# Recognizing a loop and its neighbouring strands with an antibody Fv

A site made of aliphatic side chains, prolines and glycines poses a chemical problem: it offers few polar side chains to pair with, so a binder has to recognize it largely by other means. Here an antibody Fv faces such a site on a thiamine-binding protein domain-containing protein.

Target sequence: MPSFRATIQITGLRPGHAPEEVMDMAVAAVGASHVVEANQLDIVAGIPRITVRFMVVASEYDAENQFARNAAVSMAHGVNMVATTGALRTFRRSAGKWLTV

Starting design: VH: EVKLVESGPELKKPGETVKISCKASGFDITDHAINWVKQAPGKGLKWMGWIVDSKSKTTYADDFKGRFAFSLETSASTAYLQINNLKNEDTATYFCARDKNDFGAMDYWGQGTTLTVSS VL: DIVMTQAPATLSVTPGDRVSLSCRASQSVYSFLYWYQQKSHESPRLLLKYGSQRLSGIPSRFSGSGSGSDFTLTINSVEPEDVGMYYCQNGFSTPFTFGGGTKLEIK

Here is the predicted structure of the unmutated complex.
């Protein structure tokens, strides 16, 4: 099964929410359709960023990439319930590297 | 200019009730969580909880469930802390603090309200 | 609840000294760790967010490092005005617990 990462910048919390809730929403949104392998929350250039690593069921290359992009969009929707967001990116694991898709 | 101004010092006896106010200016109180923090004499800071104007949603740390109540009067831009059935261990300075919308850091604090509870 | 442990309890230093204050969390707070300064008879003041990012107006002698569960506040050259209490705080999940504090004093 090919492996992907979805990353999203978090620009603020809606009042009454904590960073833990944002991570939980992100993981749950991707996990509804795909196997989540790992997650991370870090500060990149002064901006918090969530990364969710997940697997997509093997099929055609372009179809796999589209499932991953759809999972990233679902992650963004879930996160937006508790936070405001910035850049959303999706990467495919290929030959030991992460390629933008 | 963002400011939080708390009510003046209180001297109380065990069993009484106190209500401490925290008036906000320079920002819309409905866009932030208002935190309450206790500091007993000579002791460190203890997070009590927060209140959000979204239907007055409150969260209390476990040690402050029961006798402690947060409220908001949005028309007056004022947060309140009420402590019922006062005990000697409630003797402390109580701070209100605004969270920062970038992940809950408390960037502005009131000057603190000193409460003395003695028999 | 995440327990925040600060060490040492007290630092007695000479102006100009480089000092380091330790903060450990009982579980990962990732980078969501905040540092506050409280001078005698004053309200706390936010110094650093995300473990290392200085707020506007904070002198450059204050710096922070660490992530996960181990954090350090460093004051490169202590000034007499730096006397006070220093607290770390979990900012990842409620309750947003504080450490016990480190007192900085001048010999």

All structures and binding effects come from a computational model, and none is measured. Residues are numbered sequentially along each chain, not by an antibody scheme. Each round is compared with the working design, the best so far.

## Round 1: heavy-chain Val52Ser + light-chain Tyr30His

Heavy-chain Val52 rests on target Pro15 and Gly16, and light-chain Tyr30 on target Met23 and Leu41. The edited pair scores about level with the working design and is not kept. Serine retains Pro15, while histidine only grazes Leu41. Contacts shift elsewhere, including a change in the hydrogen-bond partner of target Glu20, which may offset the losses.

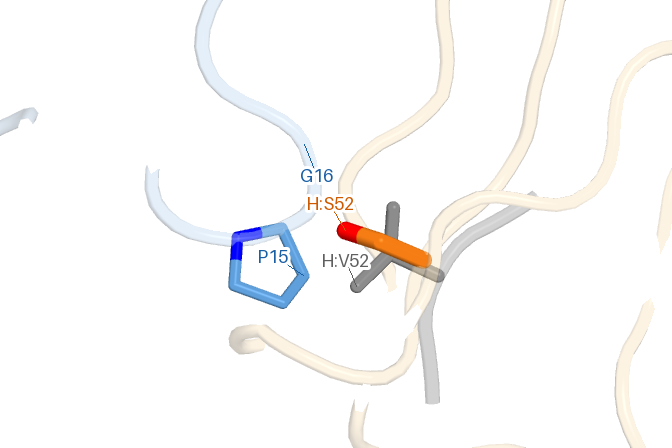
Heavy-chain Val52Ser beside target Pro15 and Gly16, with the old side chain gray, the new one orange and target residues blue. The close-ups each come from a single predicted structure, whose polar contacts are dashed; a bond that most other predictions lack is treated as absent in the text.

## Round 2: heavy-chain Phe103Leu

Phe103, in CDR-H3, sits among target Ile10, Leu13, Pro19 and Pro48. With leucine, the design is predicted to bind far worse. The model finds no reliable placement for it, suggesting that this nonpolar hollow needs the size and flatness of the ring.

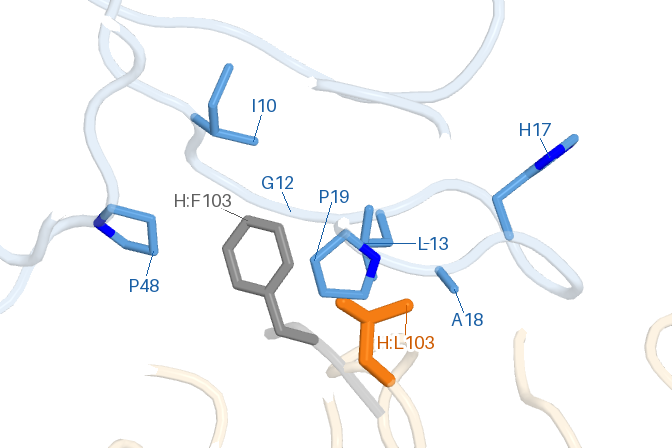
Heavy-chain Phe103Leu, overlaid on the earlier pose, among target Ile10, Leu13, Pro19 and Pro48.

## Round 3: heavy-chain Trp50Gln

Trp50 lies against target Gly16 and His17. The calculation disfavors glutamine, which only brushes Gly16. A broad indole probably covers the exposed backbone at a glycine better than a flexible amide can.

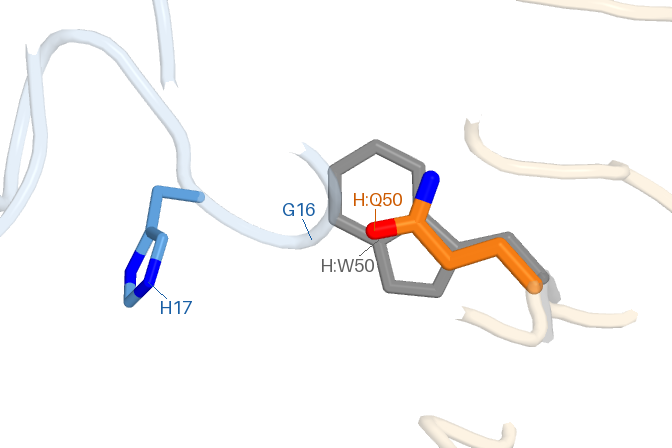
Heavy-chain Trp50Gln beside target Gly16 and His17.

## Round 4: heavy-chain Asn101Arg + Phe103Gly, light-chain Tyr30Trp + Ser93Asp

Heavy-chain Asn101 shares a backbone hydrogen bond with target Leu13, and Phe103 fills the hollow. Light-chain Tyr30 touches target Met23 and Leu41, and Ser93 touches Glu20. The combination scores far below the working design and has no dependable pose. Losing the phenyl ring is a likely cause, and aspartate may repel Glu20, but neither effect is isolated.

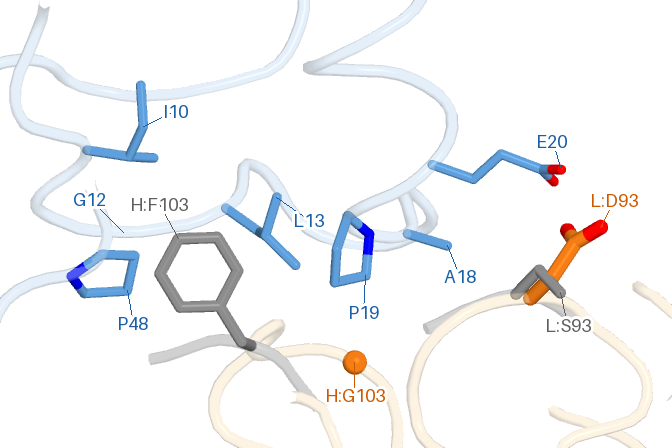
Heavy-chain Phe103Gly and light-chain Ser93Asp, overlaid on the earlier pose, near target Ile10, Leu13, Pro19 and Glu20.

## Round 5: light-chain Phe32Val

Phe32, in CDR-L1, spans target Pro19, Leu41 and Pro48. Valine is strongly disfavored by the calculation, and the docking becomes uncertain. Although nonpolar, it may be too short to reach this surface.

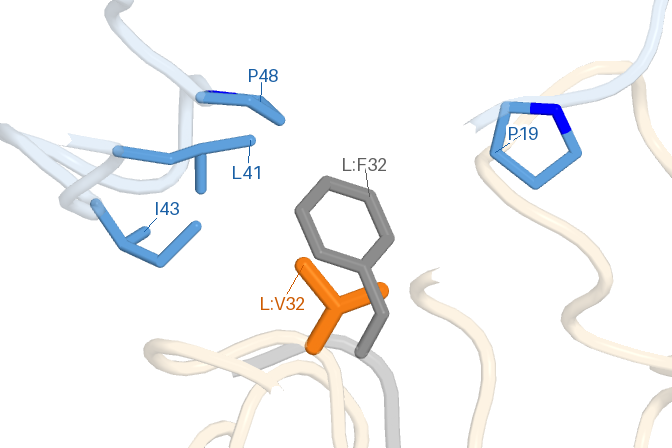
Light-chain Phe32Val with target Pro19, Leu41, Ile43 and Pro48.

## Round 6: light-chain Tyr50Phe

Tyr50, in CDR-L2, covers target Ile43 and Pro48. The phenylalanine variant is predicted to bind better and becomes the working design. Its ring keeps both partners, and heavy-chain Phe103 gains contact with target Thr11. Removing the hydroxyl may spare the cost of desolvating a polar group beside hydrocarbon.

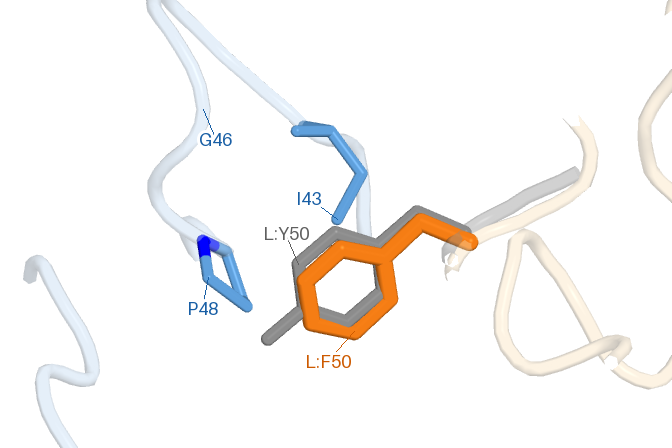
Light-chain Tyr50Phe with target Ile43, Gly46 and Pro48.

## Round 7: heavy-chain Ala33Asn, light-chain Phe50Tyr + Gln53Thr + Phe92Trp

Heavy-chain Ala33 skims target Pro15 and Gly16. Light-chain Phe50 covers target Ile43 and Pro48, Gln53 grazes Ile43 and Gly46, and Phe92 meets Pro19 and Glu20, with a backbone hydrogen bond to the latter. Together the edits score below the working design.

Asn33 contacts Pro15 and hydrogen-bonds to the Gly16 backbone, while Trp92 adds target Met23. Tyr50 keeps the same partners, and Thr53 has no lasting contact. The restored hydroxyl, perhaps with the loss of glutamine, may outweigh the added contacts.

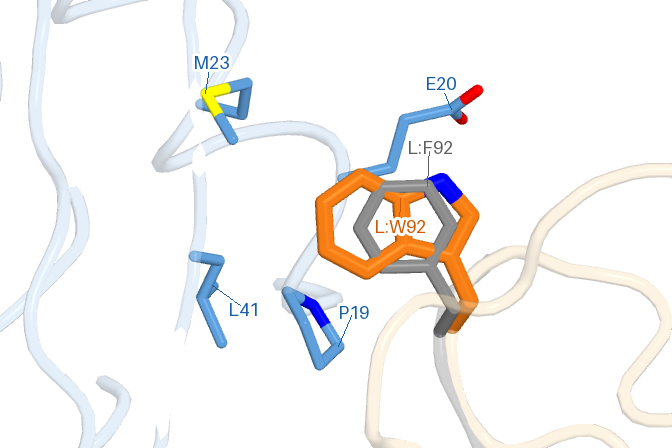
Light-chain Phe92Trp with target Pro19, Glu20, Met23 and Leu41.

## Round 8: heavy-chain Val52Thr + Asn101Tyr + Phe103Tyr, light-chain Ser93Leu

Heavy-chain Val52 touches target Pro15 and Gly16, Asn101 lies loosely along Gly12 to Pro15, and Phe103 occupies the hollow. Light-chain Ser93 meets target Glu20. Predicted binding is much weaker, with no trustworthy pose. A hydroxyl in the nonpolar hollow could be responsible, though the other edits may contribute.

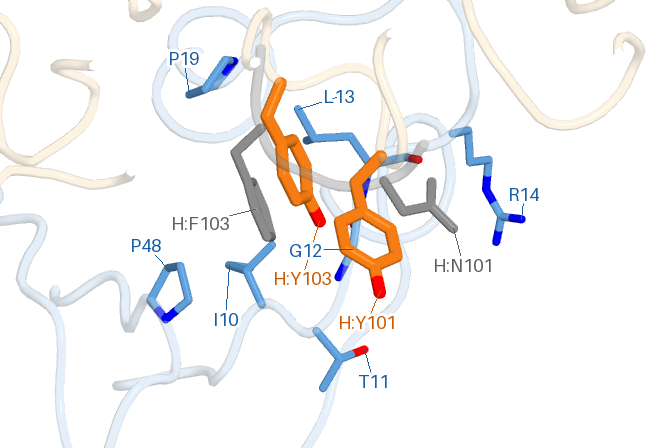
Heavy-chain Phe103Tyr + Asn101Tyr, overlaid on the earlier pose, near target Ile10 to Arg14, Pro19 and Pro48.

## Round 9: heavy-chain Asp102Asn + light-chain Phe96Trp

Heavy-chain Asp102 has no stable target partner, and light-chain Phe96 touches target Ala18. The calculation favors the pair, and both edits enter the working design. Asn102 likewise lacks a partner, Trp96 still meets Ala18, and heavy-chain Val52 loses target Gly16. These contacts do not explain the gain, which could come from either edit.

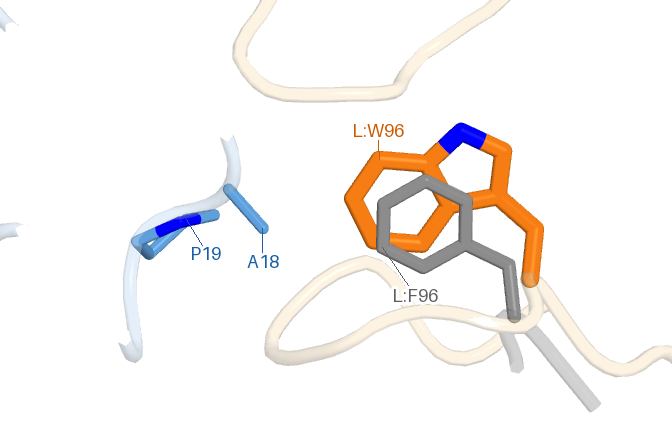
Light-chain Phe96Trp beside target Ala18 and Pro19.

## Round 10: heavy-chain Asp31Lys, light-chain Tyr30Pro + Phe32Tyr + Phe92Leu

Heavy-chain Asp31 just reaches target Pro15, while the three light-chain rings together cover target Pro19, Glu20, Met23, Leu41 and Pro48. This variant is predicted to bind far more weakly, and its placement is unresolved. Removing two rings may strip away packing, and proline may distort CDR-L1, but the effects cannot be separated.

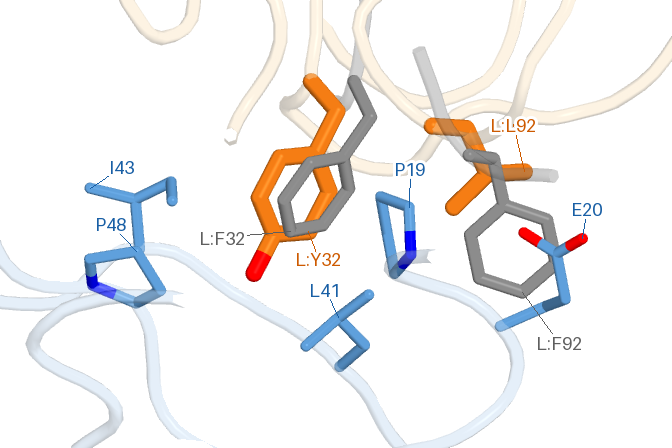
Light-chain Phe32Tyr + Phe92Leu with target Pro19, Glu20, Leu41, Ile43 and Pro48.

## Round 11: heavy-chain His32Ile + Val52Leu

His32 lightly touches target Pro15, and Val52 rests against it. The result scores far below the working design. Leu52 keeps Pro15, Ile32 makes no consistent contact, and heavy-chain Trp50 loses target His17. These modest changes hardly explain so large a drop, though the antibody loops may be disturbed.

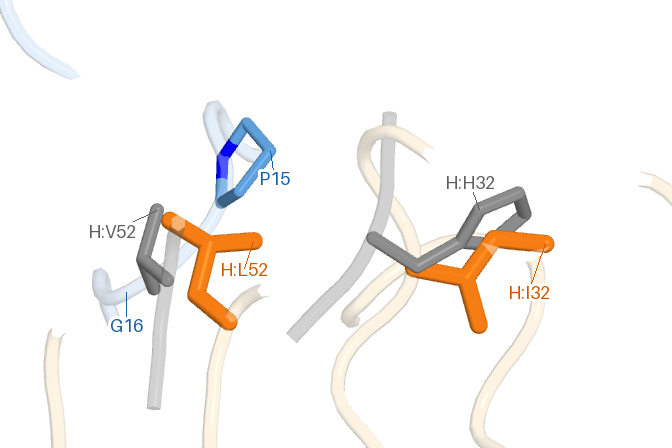
Heavy-chain Val52Leu + His32Ile beside target Pro15 and Gly16.

## Round 12: heavy-chain Ala33Phe

Ala33 makes only glancing contact with target Pro15 and Gly16. The calculation strongly disfavors phenylalanine. The new ring meets Pro15, as do heavy-chain Trp50 and Lys57, while Trp50 loses target His17. The bulk probably forces a poorer seating of the target loop despite the extra contacts.

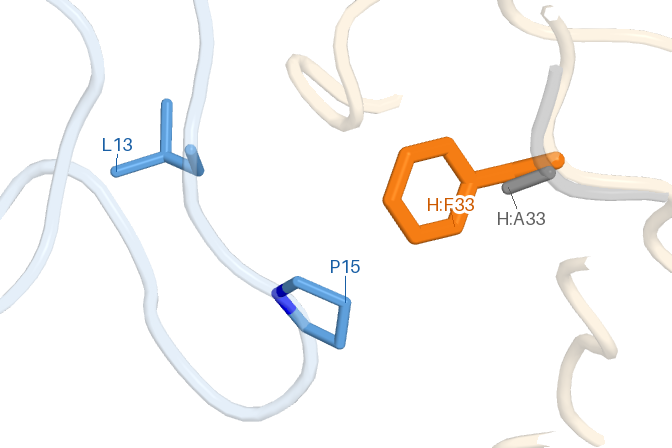
Heavy-chain Ala33Phe near target Leu13 and Pro15, with the old binder overlaid on the new pose.

## Round 13: heavy-chain Ala33Asn, light-chain Tyr30Arg + Phe32Ile + Phe92Trp

Heavy-chain Ala33 borders target Pro15 and Gly16. Light-chain Tyr30 touches target Met23 and Leu41, Phe32 spans Pro19, Leu41 and Pro48, and Phe92 meets Pro19 and Glu20. The variant is predicted to bind more tightly, and all four edits are carried forward.

Asn33 again contacts Pro15 and bonds to the Gly16 backbone. Trp92 reaches Met23 and keeps the backbone bond to Glu20, while Arg30 and Ile32 both lean on Leu41. The indole may compensate for coverage lost from CDR-L1. Since Asn33 and Trp92 also appear in the disfavored round 7, the credit belongs to the set.

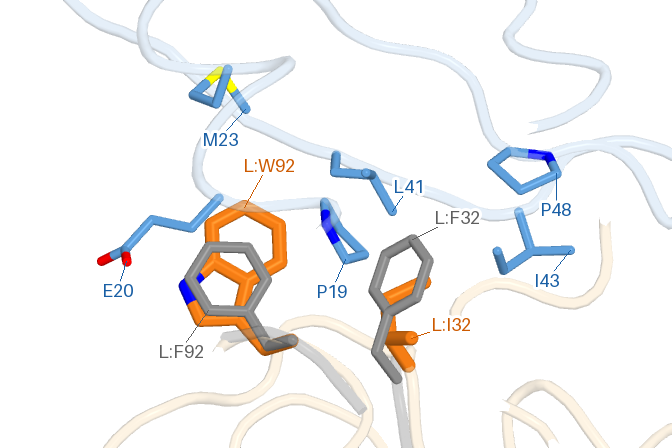
Light-chain Phe92Trp + Phe32Ile with target Pro19, Glu20, Met23, Leu41, Ile43 and Pro48.

## Round 14: heavy-chain Asn33Val + light-chain Arg30His

Heavy-chain Asn33 touches target Pro15 and bonds to Gly16, and light-chain Arg30 lies on target Leu41. The edited design is predicted to bind worse. Valine keeps Pro15 and histidine keeps Leu41, but the hydrogen bond disappears. That loss is a plausible cause, although the histidine may also matter.

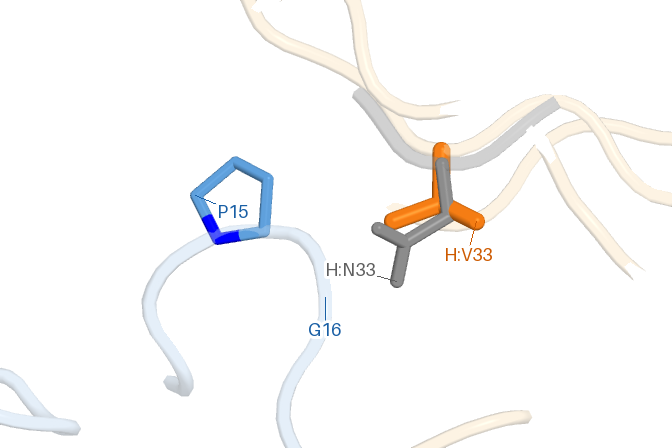
Heavy-chain Asn33Val beside target Pro15 and Gly16.

## Round 15: light-chain Phe50Ser

Phe50 bridges target Ile43 and Pro48. Serine scores far below it. The small side chain retains only Ile43, and heavy-chain Phe103 loses target Gly12. Taken with the tyrosine comparison, this suggests a patch that prefers a large, wholly nonpolar partner.

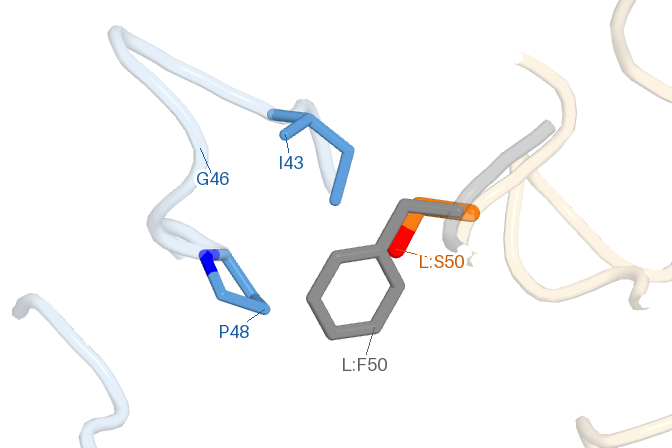
Light-chain Phe50Ser with target Ile43, Gly46 and Pro48.

## The resulting design and what the target wants

The best design is that of round 13, predicted to bind far better than the start. It carries heavy-chain Ala33Asn + Asp102Asn and light-chain Tyr30Arg + Phe32Ile + Tyr50Phe + Phe92Trp + Phe96Trp.

Final design: VH: EVKLVESGPELKKPGETVKISCKASGFDITDHNINWVKQAPGKGLKWMGWIVDSKSKTTYADDFKGRFAFSLETSASTAYLQINNLKNEDTATYFCARDKNNFGAMDYWGQGTTLTVSS VL: DIVMTQAPATLSVTPGDRVSLSCRASQSVRSILYWYQQKSHESPRLLLKFGSQRLSGIPSRFSGSGSGSDFTLTINSVEPEDVGMYYCQNGWSTPWTFGGGTKLEIK

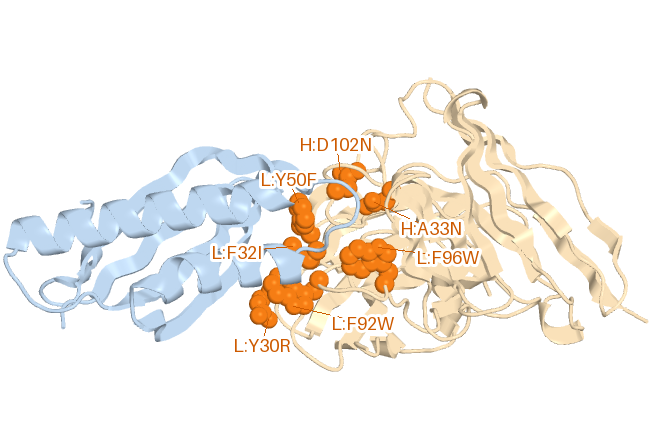
The whole final complex, with the target pale blue, the binder pale orange and side chains that differ from the start as orange spheres.

The predictions favor three aromatic anchors, each supported by a single-edit comparison: heavy-chain Phe103 among target Ile10, Leu13, Pro19 and Pro48, light-chain Phe50 over target Ile43 and Pro48, and heavy-chain Trp50 against target Gly16.

Other preferences rest on grouped edits. They include an amide at heavy-chain position 33 to bond with the target backbone, and light-chain tryptophans at 92 and 96 to cover target Ala18, Pro19, Glu20 and Met23. Light-chain Arg30 and Ile32 and a neutral heavy-chain position 102 are likewise favored only in combination.

The calculations argue against shrinking the anchors or making them polar, placing valine alone at light-chain position 32, and crowding target Pro15 with bulkier side chains.